# Fitting a minibinder to the FMN reductase RutF

The surface covered on the bacterial FMN reductase (NADH) RutF combines several strands, neighbouring loops rich in glycine and serine, and helices bearing charged side chains. A 79-residue helical minibinder lies across it. All structures here are modelled, and every effect on binding is a prediction, not a measurement.

Target sequence: MPVSADNFKKALQLWVSGVAIVTTQSEKHGVRGMTVTAFSSVSAQPPQILVCINQSADTGENIDVSGAFAVNVLNAGQQADSNNFSGGSSQEERFANTVWEIGKFGTPMLSDSIMSLECKVVEKVAAGTHWIIIGEVMEAISRTGEPLLYYRGAYRQLDADV

Starting binder: HPPKISWPEFAKQFLEKAYAESPPAWYLSEQDKKEILEAFQKNDKKLLKKAIAEVTEDVQAYVLRLFEIAKKQYKELNQ

Predicted starting complex, target first:
Amino acid sequence: MPVSADNFKKALQLWVSGVAIVTTQSEKHGVRGMTVTAFSSVSAQPPQILVCINQSADTGENIDVSGAFAVNVLNAGQQADSNNFSGGSSQEERFANTVWEIGKFGTPMLSDSIMSLECKVVEKVAAGTHWIIIGEVMEAISRTGEPLLYYRGAYRQLDADV
Amino acid sequence: HPPKISWPEFAKQFLEKAYAESPPAWYLSEQDKKEILEAFQKNDKKLLKKAIAEVTEDVQAYVLRLFEIAKKQYKELNQ
């Protein structure tokens, strides 16, 4: 018997992560975005990353239509953006309350992130309640700043070098 | 005219959708989620604060924010 969902969640809260907002646009649905912590590099050649998105989330459907998405890795000052995209609020409210523009490959890109990656979808894999969406990175923009972190149910920031 | 959806059913659908888009929801147990839903459905903020008393301040703020958004959206739906 695998671990219970609650024991699984309890264990995984010990895994520190960055915080990102996945954004996408399509003619059919307009702009959509949601906060994720499930992001990883996959390969440098070809340049690929993955994100995990709940199958019931509106943003995933929009990615299916457009075939493109951006990953916007947040800086330590962007807690409000993270909360704004963490569900509940409408997509209109999310984008009205954040500074963004359409990137070179047609995806919304948040202006204040420490890193934004415009991606074309390479593959989408069903895994439990989620999609694993693999993207090929078509554009990468980086900025100065410290990352926003999430650990044990709380936003964190770097304190000092080890 | 009566609203198309009751507040208890709206609250249930709202929370299910919000949790799907949310890293903080990973820090809520299934029991926490049941108690949060009950507090939403009763429109009882004191009961809600009790349901989330043991989670971190950031997760508490997340749930309280959802409560206010849900009430606002339900009110707008009936206008």

Each round mutates the reference, meaning the best binder so far, and is compared with it.

## 1. T56H

Is the T56H variant an improvement over the starting reference? No, it is predicted to be a step backward.

Binder Thr56, in a loop, rests against target Gly153 and hydrogen-bonds to its backbone. Histidine lies against target Ala154 instead and loses that bond. Threonine's short reach and hydroxyl probably suit this exposed backbone better.

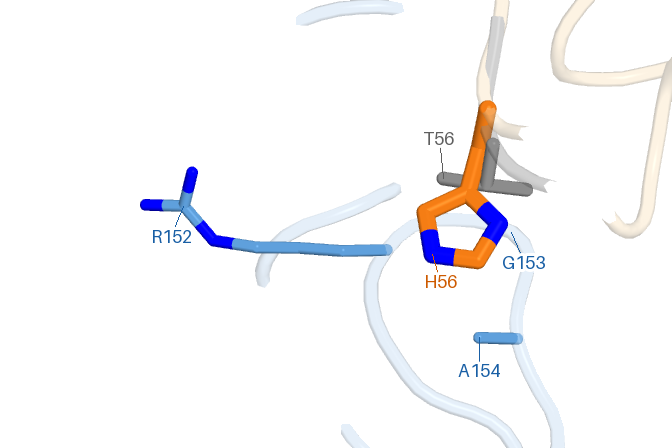
T56H is shown with the old side chain in gray, the new one in orange, and target Arg152, Gly153 and Ala154 in blue. Dashes in these pictures mark polar contacts in a single prediction; only those that persist from model to model count as bonds in the text.

## 2. P24F

Does P24F strengthen, weaken or preserve binding? It strengthens it, by this prediction.

Binder Pro24, in helix 2, only grazes target Ser86 and Tyr150. Phenylalanine packs against both and reaches target Thr35 and Tyr155, so its ring seems to fill space that proline leaves open. Nearby, binder Ser22 gains a hydrogen bond to the backbone of target Ser86. P24F joins the reference.

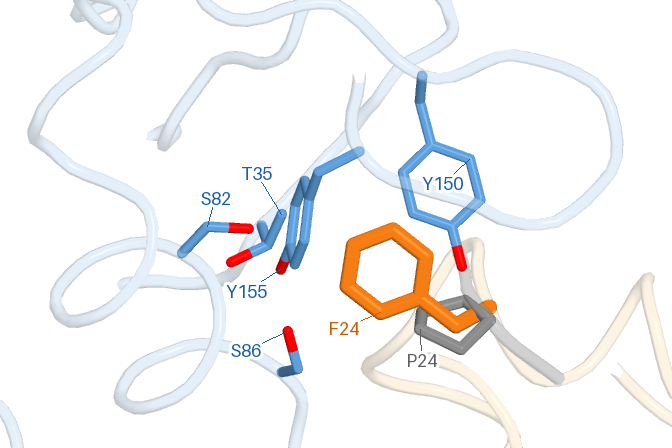
P24F is shown with target Thr35, Ser86, Tyr150 and Tyr155.

## 3. W26E+V59I+K72R

How would you characterise the outcome of W26E+V59I+K72R? Predicted binding improves.

In helix 2, binder Trp26 covers target Phe8, Lys9 and Leu12, while glutamate keeps only the lysine, whose charge it complements. In helix 5, binder Ile59 meets target Gly153 as valine does, and binder Arg72 preserves the salt bridge to target Glu93. These contacts do not clearly explain the gain, and no single mutation can claim it. All three are carried forward.

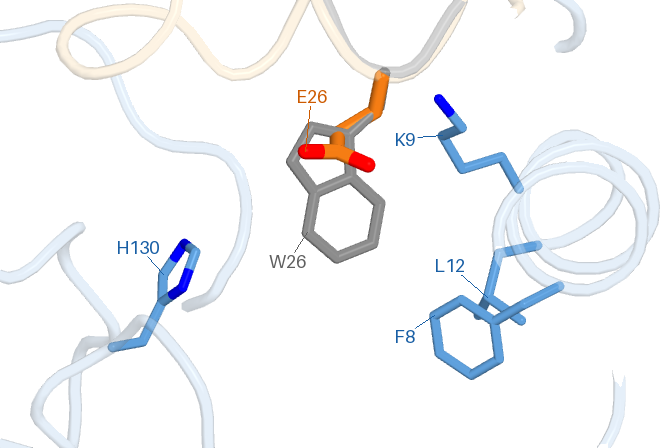
W26E is shown with target Phe8, Lys9, Leu12 and His130.

## 4. A18L+A20N+E21S

If the A18L+A20N+E21S variant were made, would it lose grip on the target? Yes, its predicted grip loosens greatly.

In helix 1, binder Leu18 settles against target Gly87, and binder Asn20 trades alanine's contact with target Asn54 for a hydrogen bond to target Ser56. However, replacing binder Glu21 removes its salt bridge to target Arg94, and the bridge from binder Lys17 to target Asp58 also disappears. Those losses plausibly outweigh the new contacts.

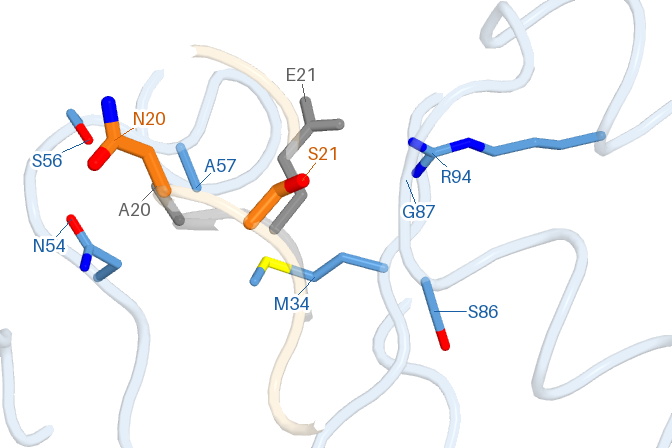
E21S and A20N are shown with target Asn54, Ser56, Gly87 and Arg94.

## 5. A20L+T56I

What would you expect A20L+T56I to do to binding strength? The prediction is a sharp weakening.

Leucine shifts binder position 20 from target Asn54 to target Ser56. Binder Ile56 is branched like threonine but has no hydroxyl, so it cannot make the same hydrogen bond to target Gly153 and hardly reaches that loop. This echoes round 1, although either mutation may contribute.

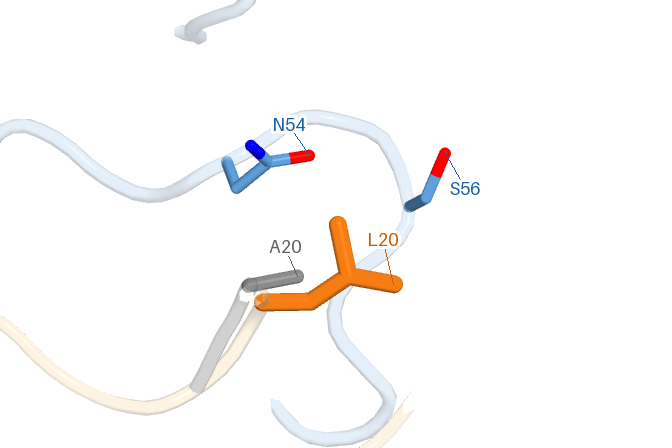
A20L is shown with target Asn54 and Ser56.

## 6. Y27D+T56M+D58Y

How does binding shift, if at all, with Y27D+T56M+D58Y? It is predicted to shift downward.

Binder Tyr27, in helix 2, spans target Gln13, Tyr150, Arg152 and Gly153. Aspartate hydrogen-bonds to the first two but covers less surface. Binder Met56 loses the bond to target Gly153. In helix 5, binder Tyr58 adds contacts with target Asn83 and Tyr150 and still bonds to target Tyr155, though no longer to its backbone. The new interactions apparently fail to replace the lost packing and backbone bonds.

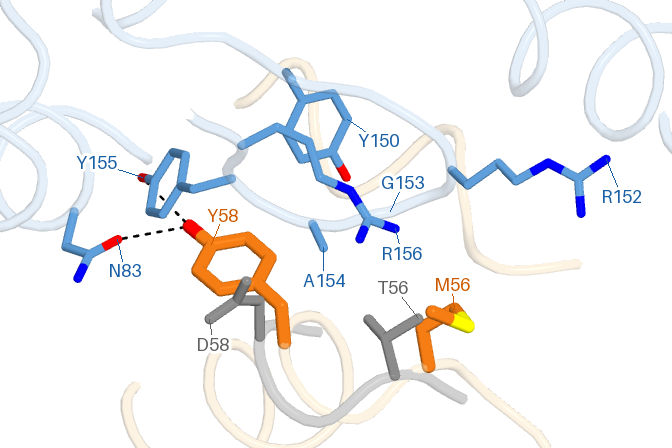
D58Y and T56M are shown with target Asn83, Tyr150, Gly153, Ala154 and Tyr155.

## 7. S22E+Y27T+I59F

Is S22E+Y27T+I59F an improvement over the reference? No, it is a large step backward in predicted binding.

Glutamate at binder loop position 22 gives up serine's hydrogen bond to the backbone of target Ser86. Binder Thr27 retains only target Gln13 among tyrosine's partners, and binder Phe59, despite its bulk, merely brushes target Gly153, where isoleucine fits closely. Each site loses contact, so the damage may be shared.

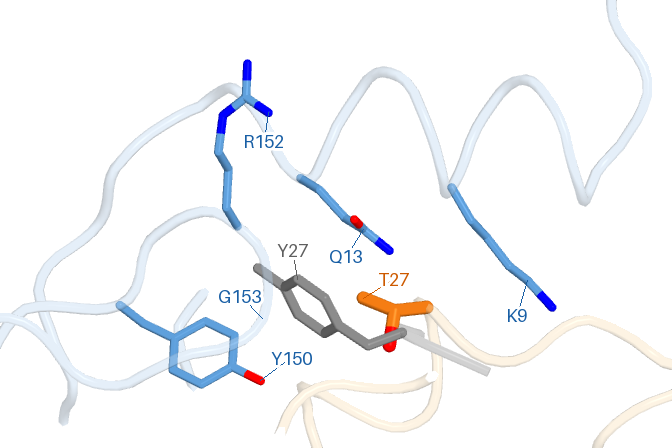
Y27T is shown with target Gln13, Tyr150, Arg152 and Gly153.

## 8. E38K+I59M

What is your best estimate for E38K+I59M: stronger, weaker or preserved binding? Preserved, by the computed estimate.

Binder position 38, in helix 3, makes no lasting target contact with either charge. Binder Met59 lies against target Gly153 just as isoleucine does, suggesting that a flexible aliphatic chain serves equally well. The reference stays as it is.

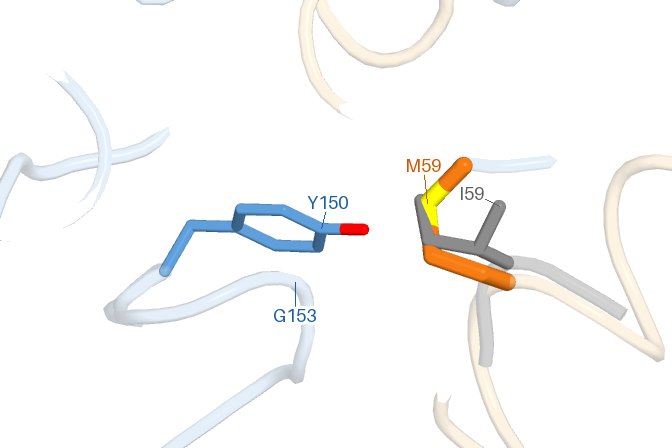
I59M is shown with target Tyr150 and Gly153.

## 9. E26W+I69D

What is the binding outcome of E26W+I69D? Modelled binding is impaired.

Binder Trp26 regains target Phe8 and Leu12. In helix 5, binder Ile69 rests on target Gly88 and Ser89, which aspartate scarcely reaches. Placing a charge by this loop without a bonding partner may be costly, although this round alone cannot separate the two mutations.

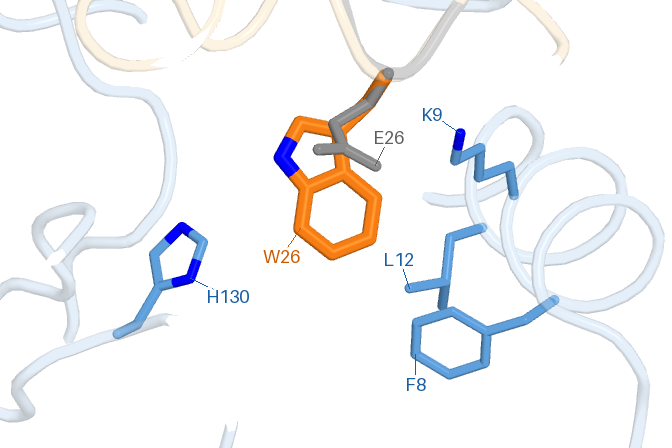
E26W is shown with target Phe8, Lys9, Leu12 and His130.

## 10. A20F+K33D+D58F

Would an A20F+K33D+D58F variant lose its hold on the target? Yes, its hold is expected to loosen considerably.

Binder Phe20 extends from target Asn54 to target Ser56. Binder Phe58 also packs more widely, but sacrifices aspartate's hydrogen bond to the backbone of target Tyr155. In helix 3, K33D removes a positive charge near target Lys9, yet binder Glu30 loses its salt bridge to that lysine. The added bulk seems a poor exchange for these polar links.

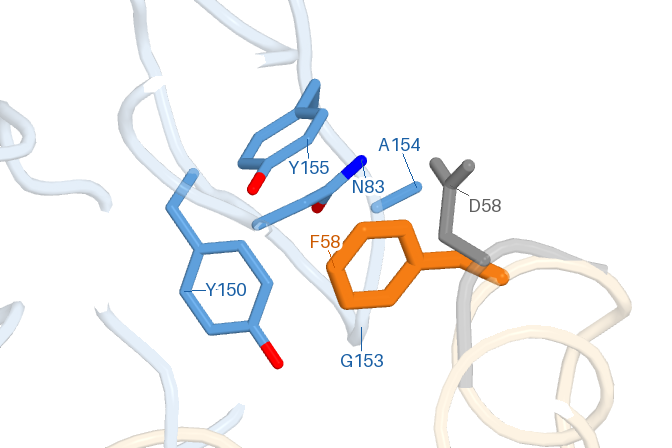
D58F is shown with target Tyr150, Gly153, Ala154 and Tyr155.

## 11. A20S

What, if anything, should A20S do to binding strength? Probably nothing, according to the prediction.

Binder Ser20 keeps alanine's contact with target Asn54 and adds target Ser56. A small polar residue thus appears tolerated at this point in helix 1, but it brings no clear benefit and the reference keeps alanine.

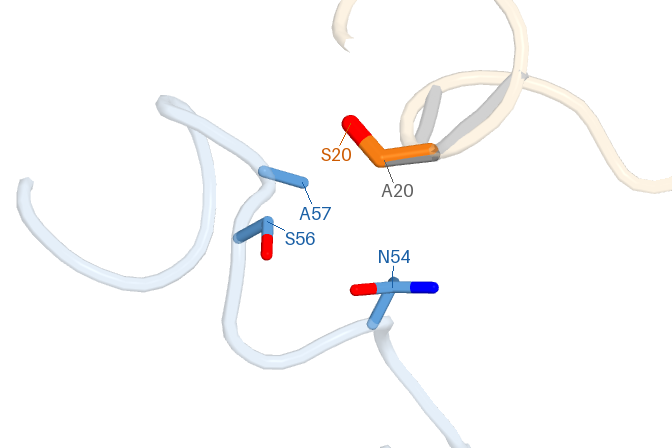
A20S is shown with target Asn54, Ser56 and Ala57.

## 12. P23T+L28D+D58M

Which way, if either, does binding shift with P23T+L28D+D58M? Computed binding shifts steeply downward.

Binder Pro23, in helix 2, lies along target Thr35, Val36 and Thr37. Threonine holds only the last, albeit with a hydrogen bond. Binder loop residue 28 bonds to target Lys9 through its own backbone, so that link survives. Binder Met58 forfeits the bond to the backbone of target Tyr155, making positions 23 and 58 the likelier causes.

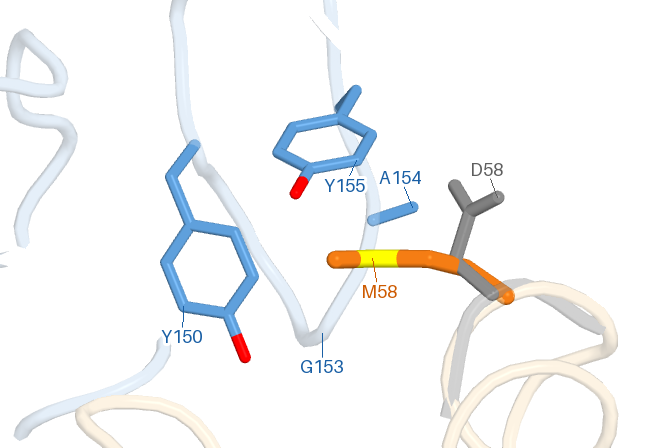
D58M is shown with target Tyr150, Gly153, Ala154 and Tyr155.

## 13. Y62W

Does Y62W improve on the reference? No, its predicted binding is on par.

Binder Tyr62, in helix 5, only skims target Ser86, whereas tryptophan hydrogen-bonds to its backbone. Binder Ser22 meanwhile loses its own bond to that backbone, so gain and loss may cancel. Tyrosine is retained.

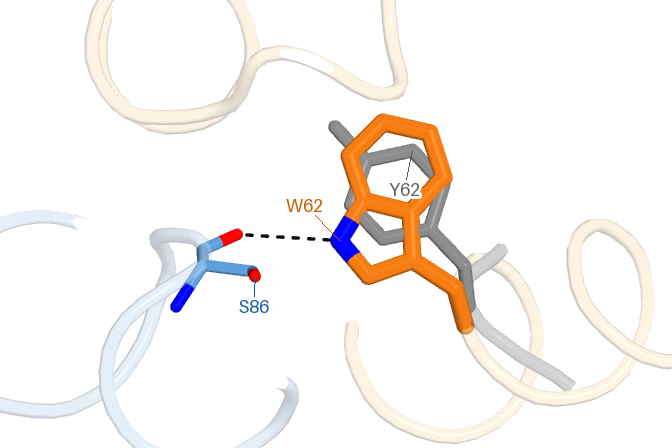
Y62W is shown with target Ser86.

## 14. A18R+P23L+R65K

Would you estimate that A18R+P23L+R65K strengthens, weakens or preserves binding? It weakens it severely, by this prediction.

Binder Arg18 gains a hydrogen bond to the backbone of target Gly87. Binder Leu23 reaches target Tyr150 but abandons target Val36 and Thr37, again suggesting that proline's compact ring fits best. In helix 5, binder Lys65 loses arginine's packing against target Asn83 and its bond to target Ser86, which may add to the cost.

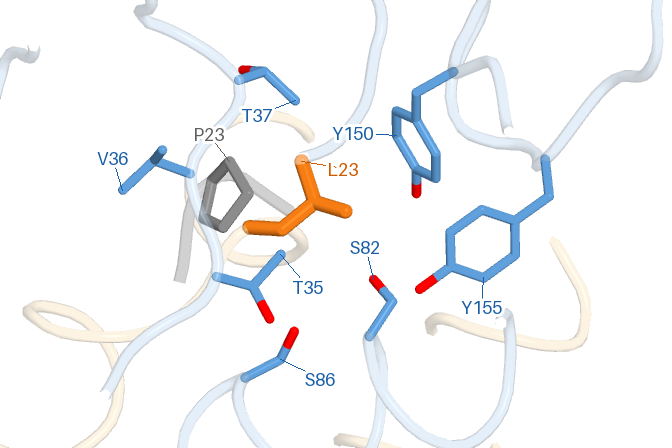
P23L is shown with target Thr35, Val36, Thr37 and Tyr150.

## 15. K12E+Q13L+E26W

How would you describe binding after K12E+Q13L+E26W? It is predicted to be essentially unchanged.

Binder positions 12 and 13, in helix 1, have no stable contact with the target before or after. Binder Trp26 again covers target Phe8 and Leu12 without evident benefit, which points to I69D as the likelier problem in round 9. None of these mutations is kept.

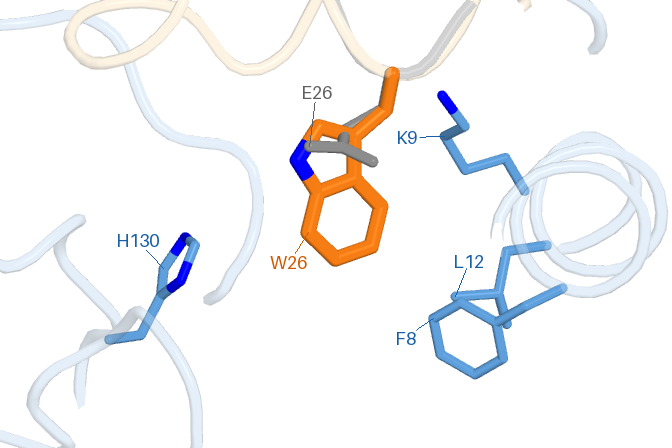
E26W is shown beside target Phe8, Lys9, Leu12 and His130.

## 16. K33I+I69N

If K33I+I69N were made, would the binder lose grip? No, its predicted grip tightens.

Binder Ile33 removes the like charge beside target Lys9, although binder Glu30 loses its salt bridge there. Binder Asn69 exchanges packing on target Gly88 and Ser89 for a hydrogen bond to the backbone of target Gly87, which binder Leu66 now also touches. Unlike aspartate, asparagine is neutral and can donate such a bond, which may explain their different results. Neither mutation is tested alone, and both are kept.

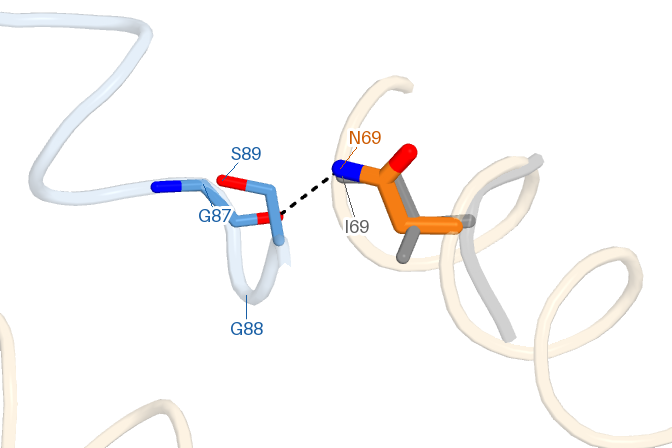
I69N is shown with target Gly87, Gly88 and Ser89.

## What RutF wants from a binder

The best design comes from round 16 and carries P24F+W26E+K33I+V59I+I69N+K72R. It is predicted to bind far better than the start, and its interface is modelled with confidence.

Final binder: HPPKISWPEFAKQFLEKAYAESPFAEYLSEQDIKEILEAFQKNDKKLLKKAIAEVTEDIQAYVLRLFENAKRQYKELNQ

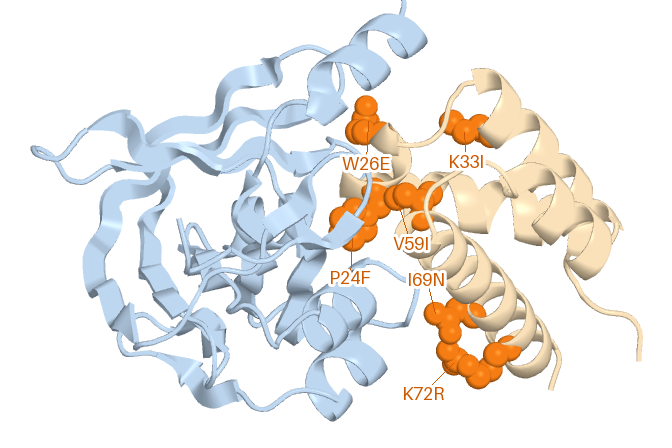
The final complex shows the target in pale blue, the binder in pale orange, and side chains that differ from the start as orange spheres.

The predictions favor rings on binder helix 2: Pro23 along target residues 35 to 37, Phe24 against target Tyr150 and Tyr155, and Tyr27 reaching from target Gln13 to Gly153. Of these, only Phe24 is supported by a single mutation.

They also favor short polar side chains that bond to the target's backbone: binder Thr56 to Gly153, binder Asp58 to Tyr155, and binder Asn69 to Gly87. The evidence is most direct for Thr56. Around them, binder Lys17, Glu21 and Arg72 form salt bridges with target Asp58, Arg94 and Glu93 respectively, and binder Arg65 holds target Asn83. On the binder, position 20 appears best kept small, 59 aliphatic and 33 perhaps uncharged, while 26 and 62 tolerate the alternatives tried.

The predictions disfavor variants that trade backbone hydrogen bonds for bulk, shrink binder Tyr27, replace binder Pro23 or Glu21, or put aspartate at binder position 69. Most of these cautions rest on combined mutations, so each position's share remains an inference.